Scientist: The target is a bacterial response regulator, possibly just one domain: MSEQPIDQPNDPSLKQPISIVLIEDNPTDAELTIRALRRGRIGNNIQLLQDGAEALDFLFCRGEYTHRSMRNQPKVILLDLKLPRVSGLEVLRELKSDPRTQMIQLWC

The starting nanobody, numbered sequentially, is: DVQLVESGGGLVQPGGSLRLSCAASESISSINPLAWYRQGPGEQRELVAVIPSDGSTKYADSVKGRFTISRDNAKNMVYLLMSNLRPEDTAVYYCNRRHIYPWGQGTQVTVSS

Predicted starting complex, target first:
């Protein structure tokens, strides 16, 4: 018997957890925020995403992030709603409307 | 946590070559993608090259044809081979899992006549 069970977990992203996703287009604000988080000991493995489209690709495992798993979601998303135009609000709407992401703690 | 340590920088004349190395503290076979970034004096950090696990590499326009990113999963290494270097390639070069903090210390490349 050389076959393994189909549902056996073999998800490499579970070895590389992401604690916080920061969605912020201004690099200076992002650096200050990350510095503050790291001083508070909550700041390892912080993913910076600098636009809303990239953020949706990341969180929904699309585009350049198809290697990610929906099981490796951050504990907290820090979302700057003042991304260019309405893109922050679009990210918020998408996250709240999908049962796979709606329970992630979101701070605006 | 995976730590990525950059090395191989130095002073080089225009037209010269360098190979940068990125050593991972854990297996990189499960890390996808891996990338090189650089930050010049007074500049923002910019993406230089990306290598996904499937090998479909991507480069910034400013380095296409001169730089080559590669990975050696058995040695847990990522490399950036830089050829035909120009003064504008002067920067601190970083290896990262695509914009995940913390960043490493980087390795300085200086291209000067």
């Amino acid at each position: 018997m050389s076959e393994q069970p189909i549902d056996q977990p073999n998800d490499p992203s579970l070895k590389q957890p992401i604690s916080i996703v920061l969605i912020e287009d201004n690099p200076t604000d992002a650096e200050l925020t990350i510095r503050a988080l790291r001083r508070g000991r909550i700041g390892n493995n912080i993913q910076l995403l600098q636009d809303g489209a990239e953020a949706l690709d990341f969180l929904f495992c699309r585009g350049e992030y198809t290697h990610r798993s929906m099981r490796n979601q951050p504990k907290v998303i820090l979302l700057d709603l003042k991304l260019p135009r309405v893109s922050g609000l679009e990210v918020l709407r998408e996250l709240k409307s999908d049962p796979r992401t709606q329970m992630i703690q979101l701070w605006c | 946590d995976v730590q990525l340590v950059e090395s191989g920088g130095g002073l080089v004349q225009p037209g010269g070559s360098l190979r940068l190395s990125c050593a991972a503290s854990e297996s990189i076979s499960s890390i996808n993608p891996l990338a090189w970034y650089r930050q010049g004096p007074g500049e923002q950090r910019e993406l230089v090259a990306v290598i996904p696990s499937d090998g479909s590499t991507k480069y910034a326009d400013s380095v296409k044809g001169r730089f080559t990113i590669s990975r050696d999963n058995a040695k847990n290494m990522v490399y950036l081979l830089m050829s035909n270097l120009r003064p504008e390639d002067t920067a601190v070069y970083y290896c990262n899992r695509r914009h995940i903090y913390p960043w490493g210390q980087g390795t300085q490349v200086t291209v000067s006549s």

Colleague: All structures and binding outcomes here are computed, and none is backed by experiment.

Scientist: Is the mutant with S30N, N32I, H99T and I100T a gain, a loss or neutral?

Colleague: A large predicted loss. In the starting nanobody, CDR3 residues H99 and I100 lie along the target's strand from N45 to L48, while CDR1's S30 and N32 touch target P12 and H67. The mutant has no reliable pose, so its contacts are unknown, and the start remains our working design.

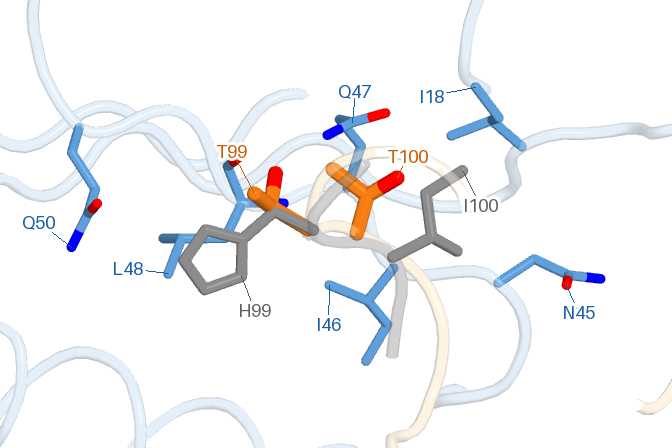
I100T and H99T overlaid on the starting pose near target N45 to L48, with old side chains gray, new ones orange and target residues blue. In every panel, a dashed line is a polar contact in that particular model; the text goes by what most predictions agree on, which may be fewer bonds.

Scientist: Are I100W, Y101E and P102N beneficial, detrimental or neutral?

Colleague: Strongly detrimental, as modelled, with no clear placement. Binder Y101 normally rests against target E31, I34 and L48, and P102 against target R38. Glutamate could be repelled by E31, but the mutations' effects can't be separated.

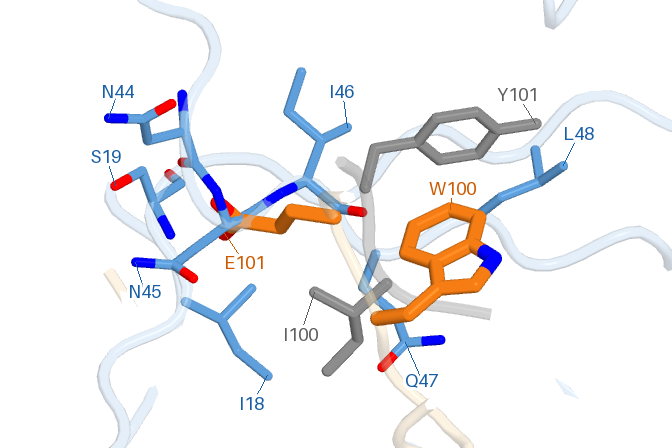
Y101E and I100W overlaid near target I18 and N45 to L48.

Scientist: Which way does binding move with N32Y, R97Y, Y101M and P102E?

Colleague: Far downward in the prediction, leaving no trustworthy pose. Methionine keeps position 101 hydrophobic but lacks the ring and the hydroxyl that can hydrogen-bond to target E31. Binder R97 only grazes target Q16 and N45, so its role is unclear.

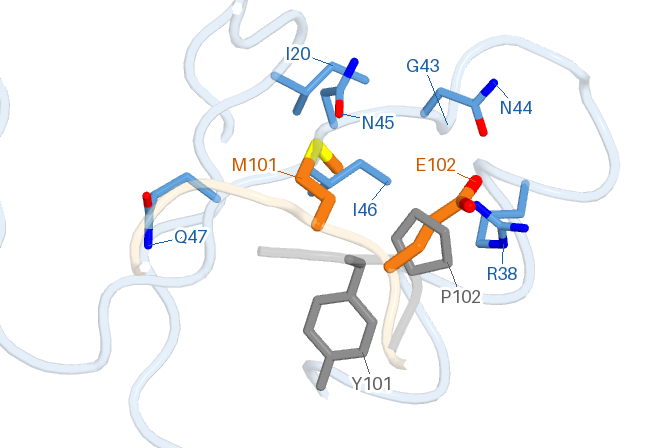
Y101M and P102E overlaid near target R38, N45 and I46.

Scientist: Gain, loss or neutral for S30G, I31D, R98F and P102V?

Colleague: A heavy predicted loss, and the docking is uncertain. Binder R98 forms a salt bridge with target E64, which phenylalanine cannot do. Aspartate also adds charge at binder position 31, which only brushes target Q16.

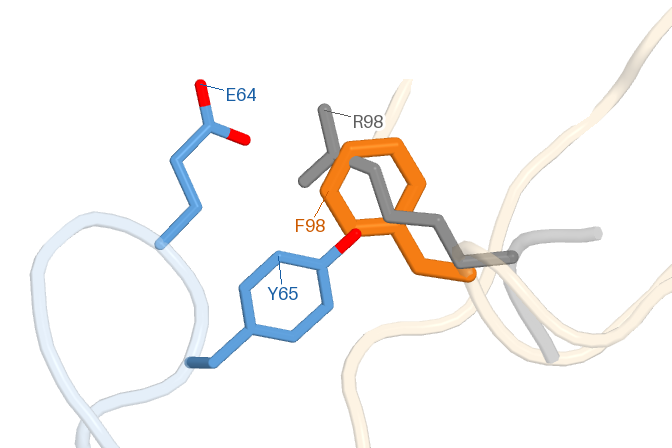
R98F overlaid beside target E64 and Y65.

Scientist: How would you label N32I, R97T, Y101F and P102D?

Colleague: Very detrimental, computationally. Phenylalanine keeps the ring at 101, and aspartate could in principle pair with target R38, yet no convincing complex emerges. With the accompanying mutations, this doesn't show that tyrosine's hydroxyl is essential.

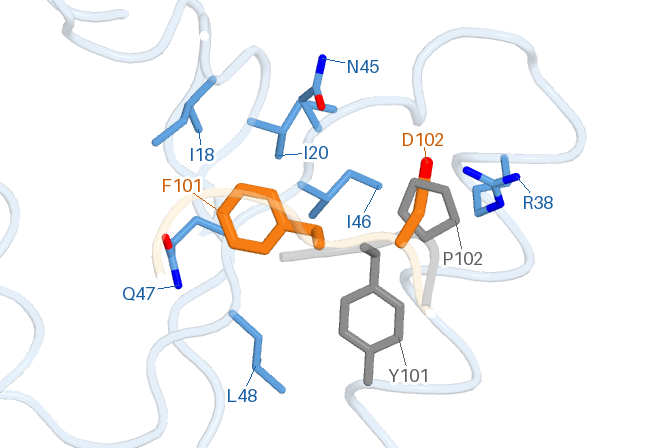
Y101F and P102D overlaid near target R38 and N45 to L48.

Scientist: Up, down or flat with I31S, P33S and R97H?

Colleague: Predicted binding falls steeply, without a settled pose. Of these binder residues, only P33 makes substantial contact, against target H67. Proline restricts the backbone, so serine may loosen CDR1, but the contacts alone don't explain such a drop.

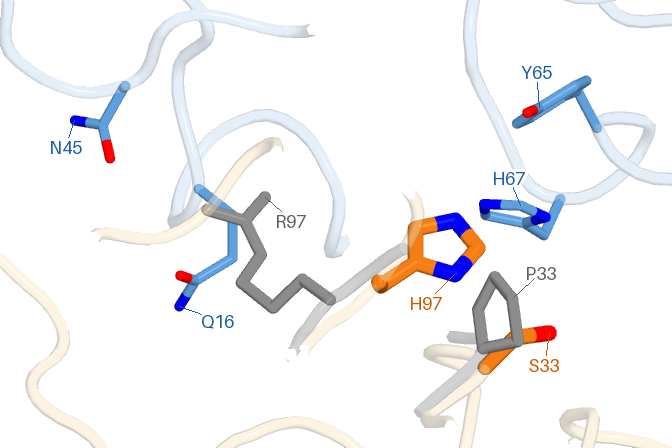
R97H and P33S overlaid near target Q16, N45, Y65 and H67.

Scientist: Do S30L, H99S, I100S and P102L make a gain, a loss or neither?

Colleague: A major modelled loss, with the placement unresolved. Binder H99 leans on target L48, and I100 on target I18, N45 and Q47. Serines can still make backbone hydrogen bonds, but probably cover too little of this surface.

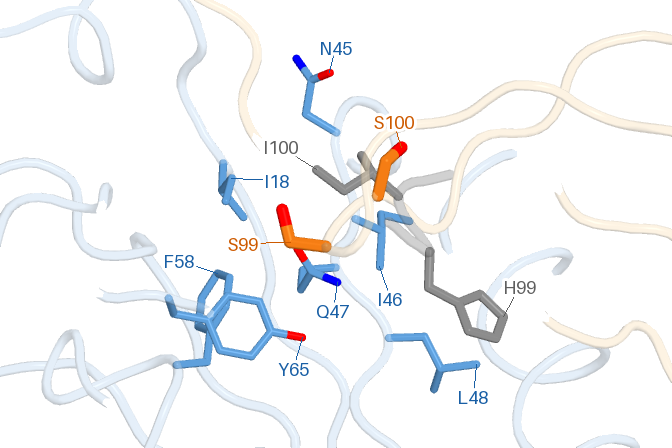
H99S and I100S overlaid near target I18, Q47 and L48.

Scientist: Are E26R, R97G, Y101Q and P102L helpful, harmful or neutral?

Colleague: They are predicted to be very harmful, and give no dependable pose. Binder E26 only skims target Q16. Glutamine removes the ring beside target I34, and glycine may slacken CDR3 where it pairs with the target's strand.

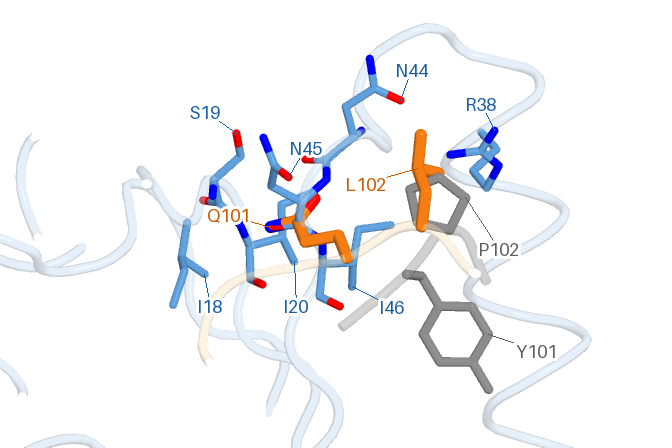
Y101Q and P102L overlaid near target R38, N45 and I46.

Scientist: Where does binding go with S30V, I31T, R97K and R98P?

Colleague: Sharply down in the model, with no credible docking. Lysine preserves the charge at 97, but proline removes it at 98. Proline also lacks an amide hydrogen and might disturb the backbone that hydrogen-bonds to target Q47.

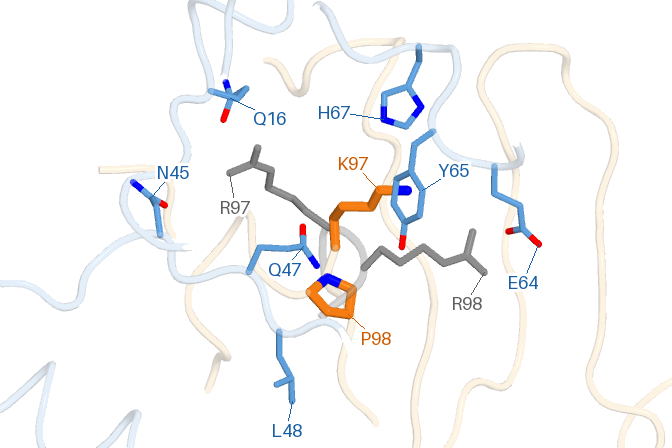
R97K and R98P overlaid near target Q16, Q47 and E64.

Scientist: What about N32D, R97Q, H99F and P102F: gain, loss or neutral?

Colleague: A large computed loss. Binder N32 bonds to target H67 through backbone, and H99 pairs backbone to backbone with target L48. New side chains needn't break such bonds, so without a reliable pose the cause stays open.

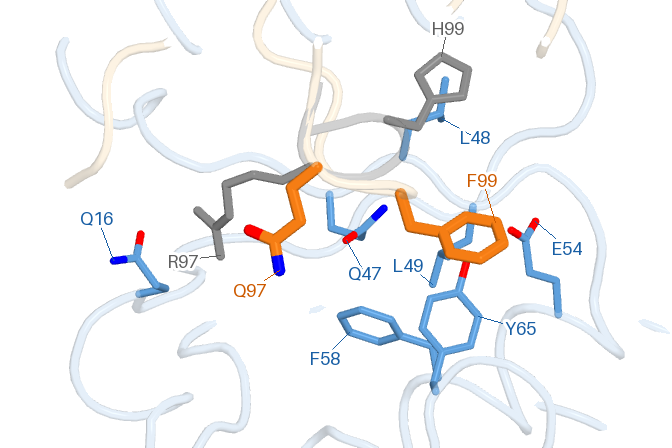
H99F and R97Q overlaid near target Q16, Q47, L48 and F58.

Scientist: Which label fits S30Y, R98L and Y101Q?

Colleague: Strongly detrimental, by prediction, with no definite placement. The mutant gives up both the charge facing target E64 and the ring against target I34. Tyrosine also adds bulk where binder S30 meets target P12.

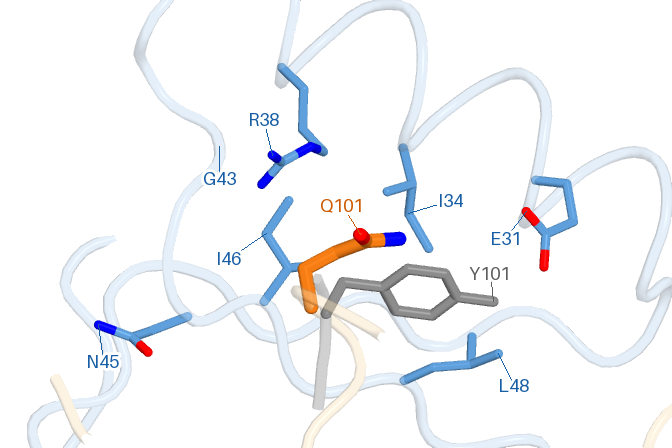
Y101Q overlaid near target E31, I34 and L48.

Scientist: Which direction for E26Y, N32H, R97T and H99I?

Colleague: Well downward in predicted binding, and the pose is doubtful. Isoleucine might seem a natural neighbor for target L48, but it replaces a polar side chain, and both loops change together. The original contacts point to no single cause.

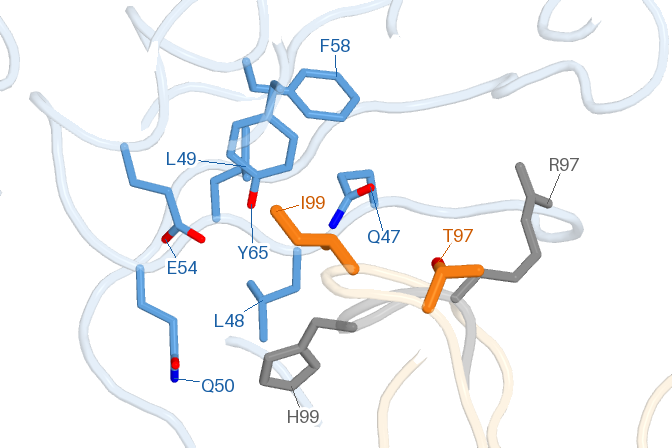
H99I and R97T overlaid near target Q47, L48 and Q50.

Scientist: Is the P33L, R97G and R98P mutant a gain, a loss or neutral?

Colleague: A severe predicted loss, lacking a believable complex. It removes the proline against target H67 and the arginine paired with target E64. Adjacent glycine and proline also favor turns, which could redirect CDR3.

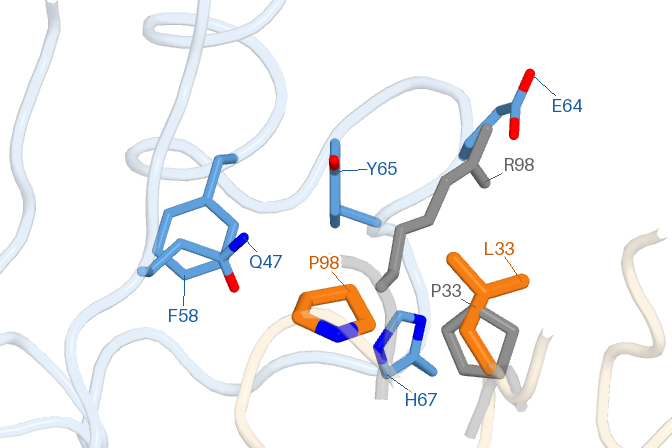
R98P and P33L overlaid near target Q47, E64, Y65 and H67.

Scientist: Beneficial, detrimental or neutral for H99Y, I100V and Y101T?

Colleague: Highly detrimental in the model, with no firm pose. All sit along the target's strand. Valine and threonine generally suit strands, but they shrink the side chains facing target I18 and I34, so strand preference alone appears insufficient.

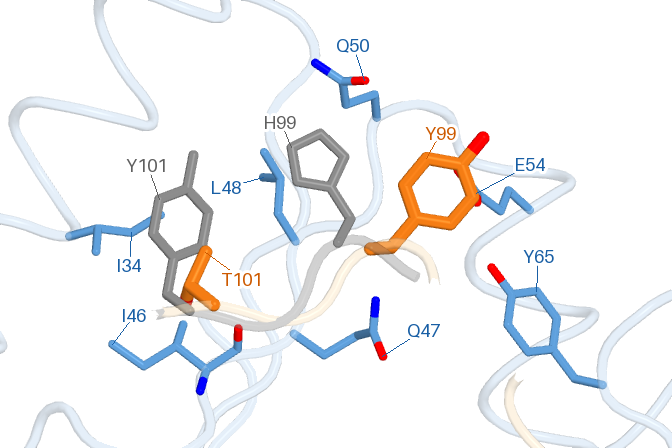
H99Y and Y101T overlaid near target I34, I46, L48 and Q50.

Scientist: Does binding rise, fall or hold with S30R, R97V, I100Q and P102L?

Colleague: It is predicted to fall a long way, and the docking is unreliable. Glutamine puts a polar group where the binder's isoleucine meets hydrophobic target I18, a plausible cost among several simultaneous changes.

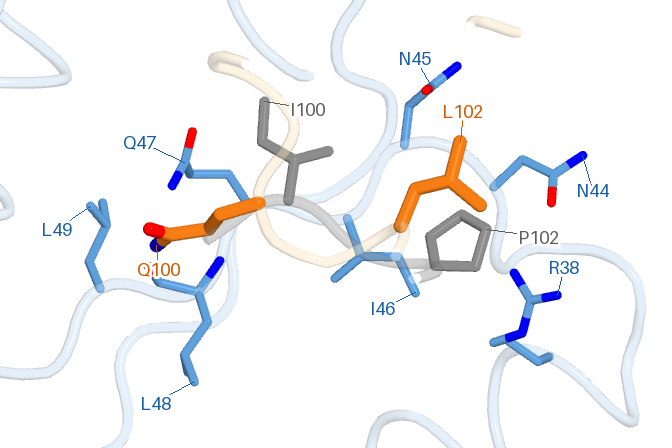
I100Q and P102L overlaid near target R38, N45 and Q47.

Scientist: Gain, loss or neutral with N32D, R98Q, I100L and P102I?

Colleague: A big predicted loss, with no secure placement. Leucine keeps position 100 hydrophobic. However, aspartate adds negative charge and glutamine removes positive charge, which may suit the region around target E64 poorly.

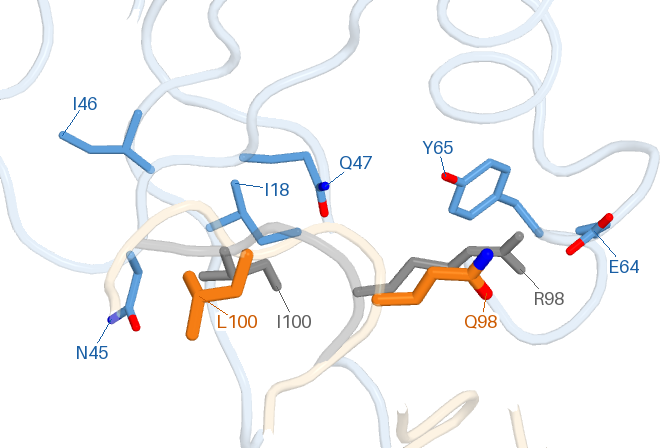
I100L and R98Q overlaid near target I18, Q47 and E64.

Scientist: How do you label S53A, H99N and I100F?

Colleague: Beneficial, as predicted, and this becomes the working design. In CDR2, A53 touches target H67, where serine had no consistent contact. Binder N99 keeps the backbone pairing and packing with target L48, though not histidine's bond to Q47. F100 trades target I18 for I46 while keeping N45 and Q47, suggesting that a flat ring suits this strand.

Elsewhere, binder P33 gains target Y65, Y101 loses its backbone bond to target N45, and P102 leaves target R38. No single mutation can take the credit.

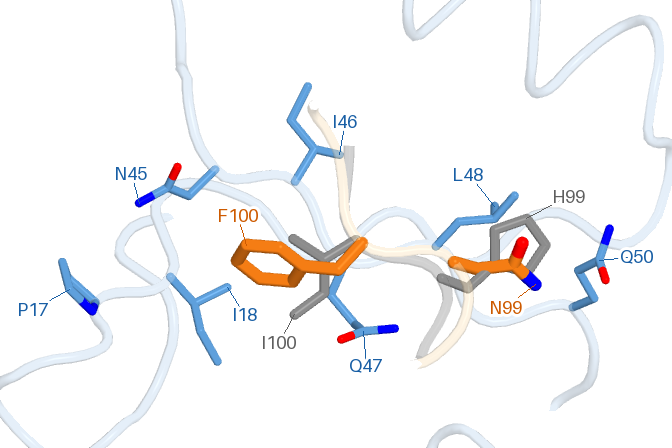
I100F and H99N beside target I18 and N45 to Q50.

Scientist: From that working design, which way does binding move with I31L, N32T, P52K and F100W?

Colleague: Upward in the prediction, and these mutations are carried forward. The larger W100 ring spans target Q16, I18, N45 and Q47, giving up I46. Binder T32 makes a backbone hydrogen bond to target H67, where N32 no longer had lasting contact. K52 lies against target E64, which proline didn't engage; the charges are complementary, though no salt bridge appears. L31 loses isoleucine's faint touch on target Q16.

Binder S30 gains a backbone bond to target H67, and Y101 regains its pairing with target N45. Meanwhile, R98 loses its salt bridge, and Y101 its hydrogen bond to target E31 and packing against L48. Tryptophan at 100 also featured in a much poorer mutant, so its value may depend on its neighbors.

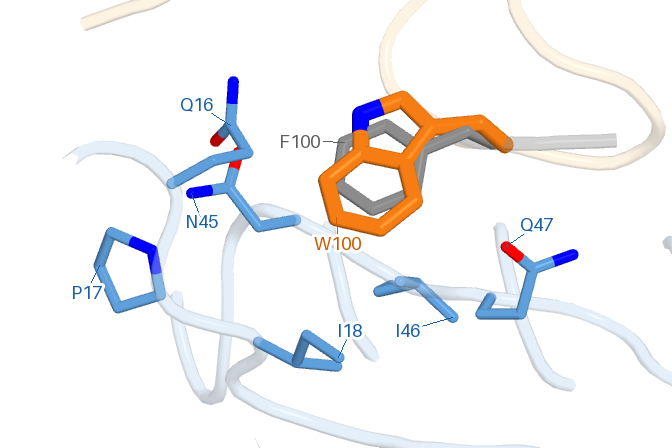
F100W beside target Q16, I18, N45 and Q47.

Scientist: Which design is best overall?

Colleague: That one, predicted to be far better than the start, with moderate confidence in its interface: DVQLVESGGGLVQPGGSLRLSCAASESISSLTPLAWYRQGPGEQRELVAVIKADGSTKYADSVKGRFTISRDNAKNMVYLLMSNLRPEDTAVYYCNRRNWYPWGQGTQVTVSS

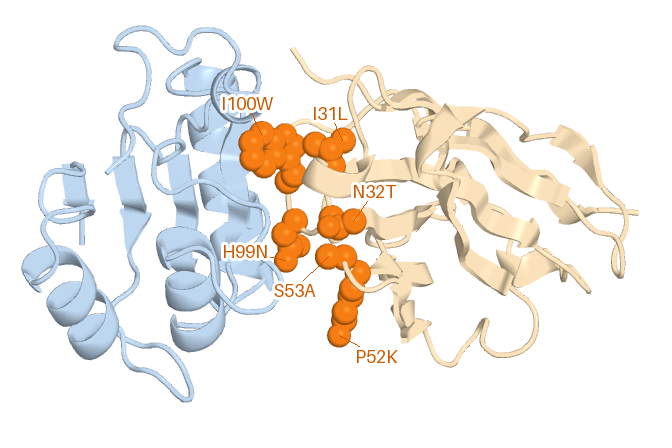
The final complex, with the target pale blue, the binder pale orange and side chains that differ from the start as orange spheres.

Scientist: What does this target want from a binder?

Colleague: The predictions favor CDR3 running along target N45 to L48, held by backbone hydrogen bonds from binder positions 98, 99 and 101. They favor asparagine at 99, which in the final design also bonds to target Q50, a large aromatic at 100, and tyrosine at 101 against target I34. Around target E64, Y65 and H67, they favor the binder's small polar S30 and T32, rigid P33, small A53 and positive K52.

They argue against small or polar residues at 100, and against replacing binder S30, P33, R97, R98, Y101 or P102, since every mutant doing so fares far worse. Those mutations always come in groups, however, so no individual residue is shown to be indispensable.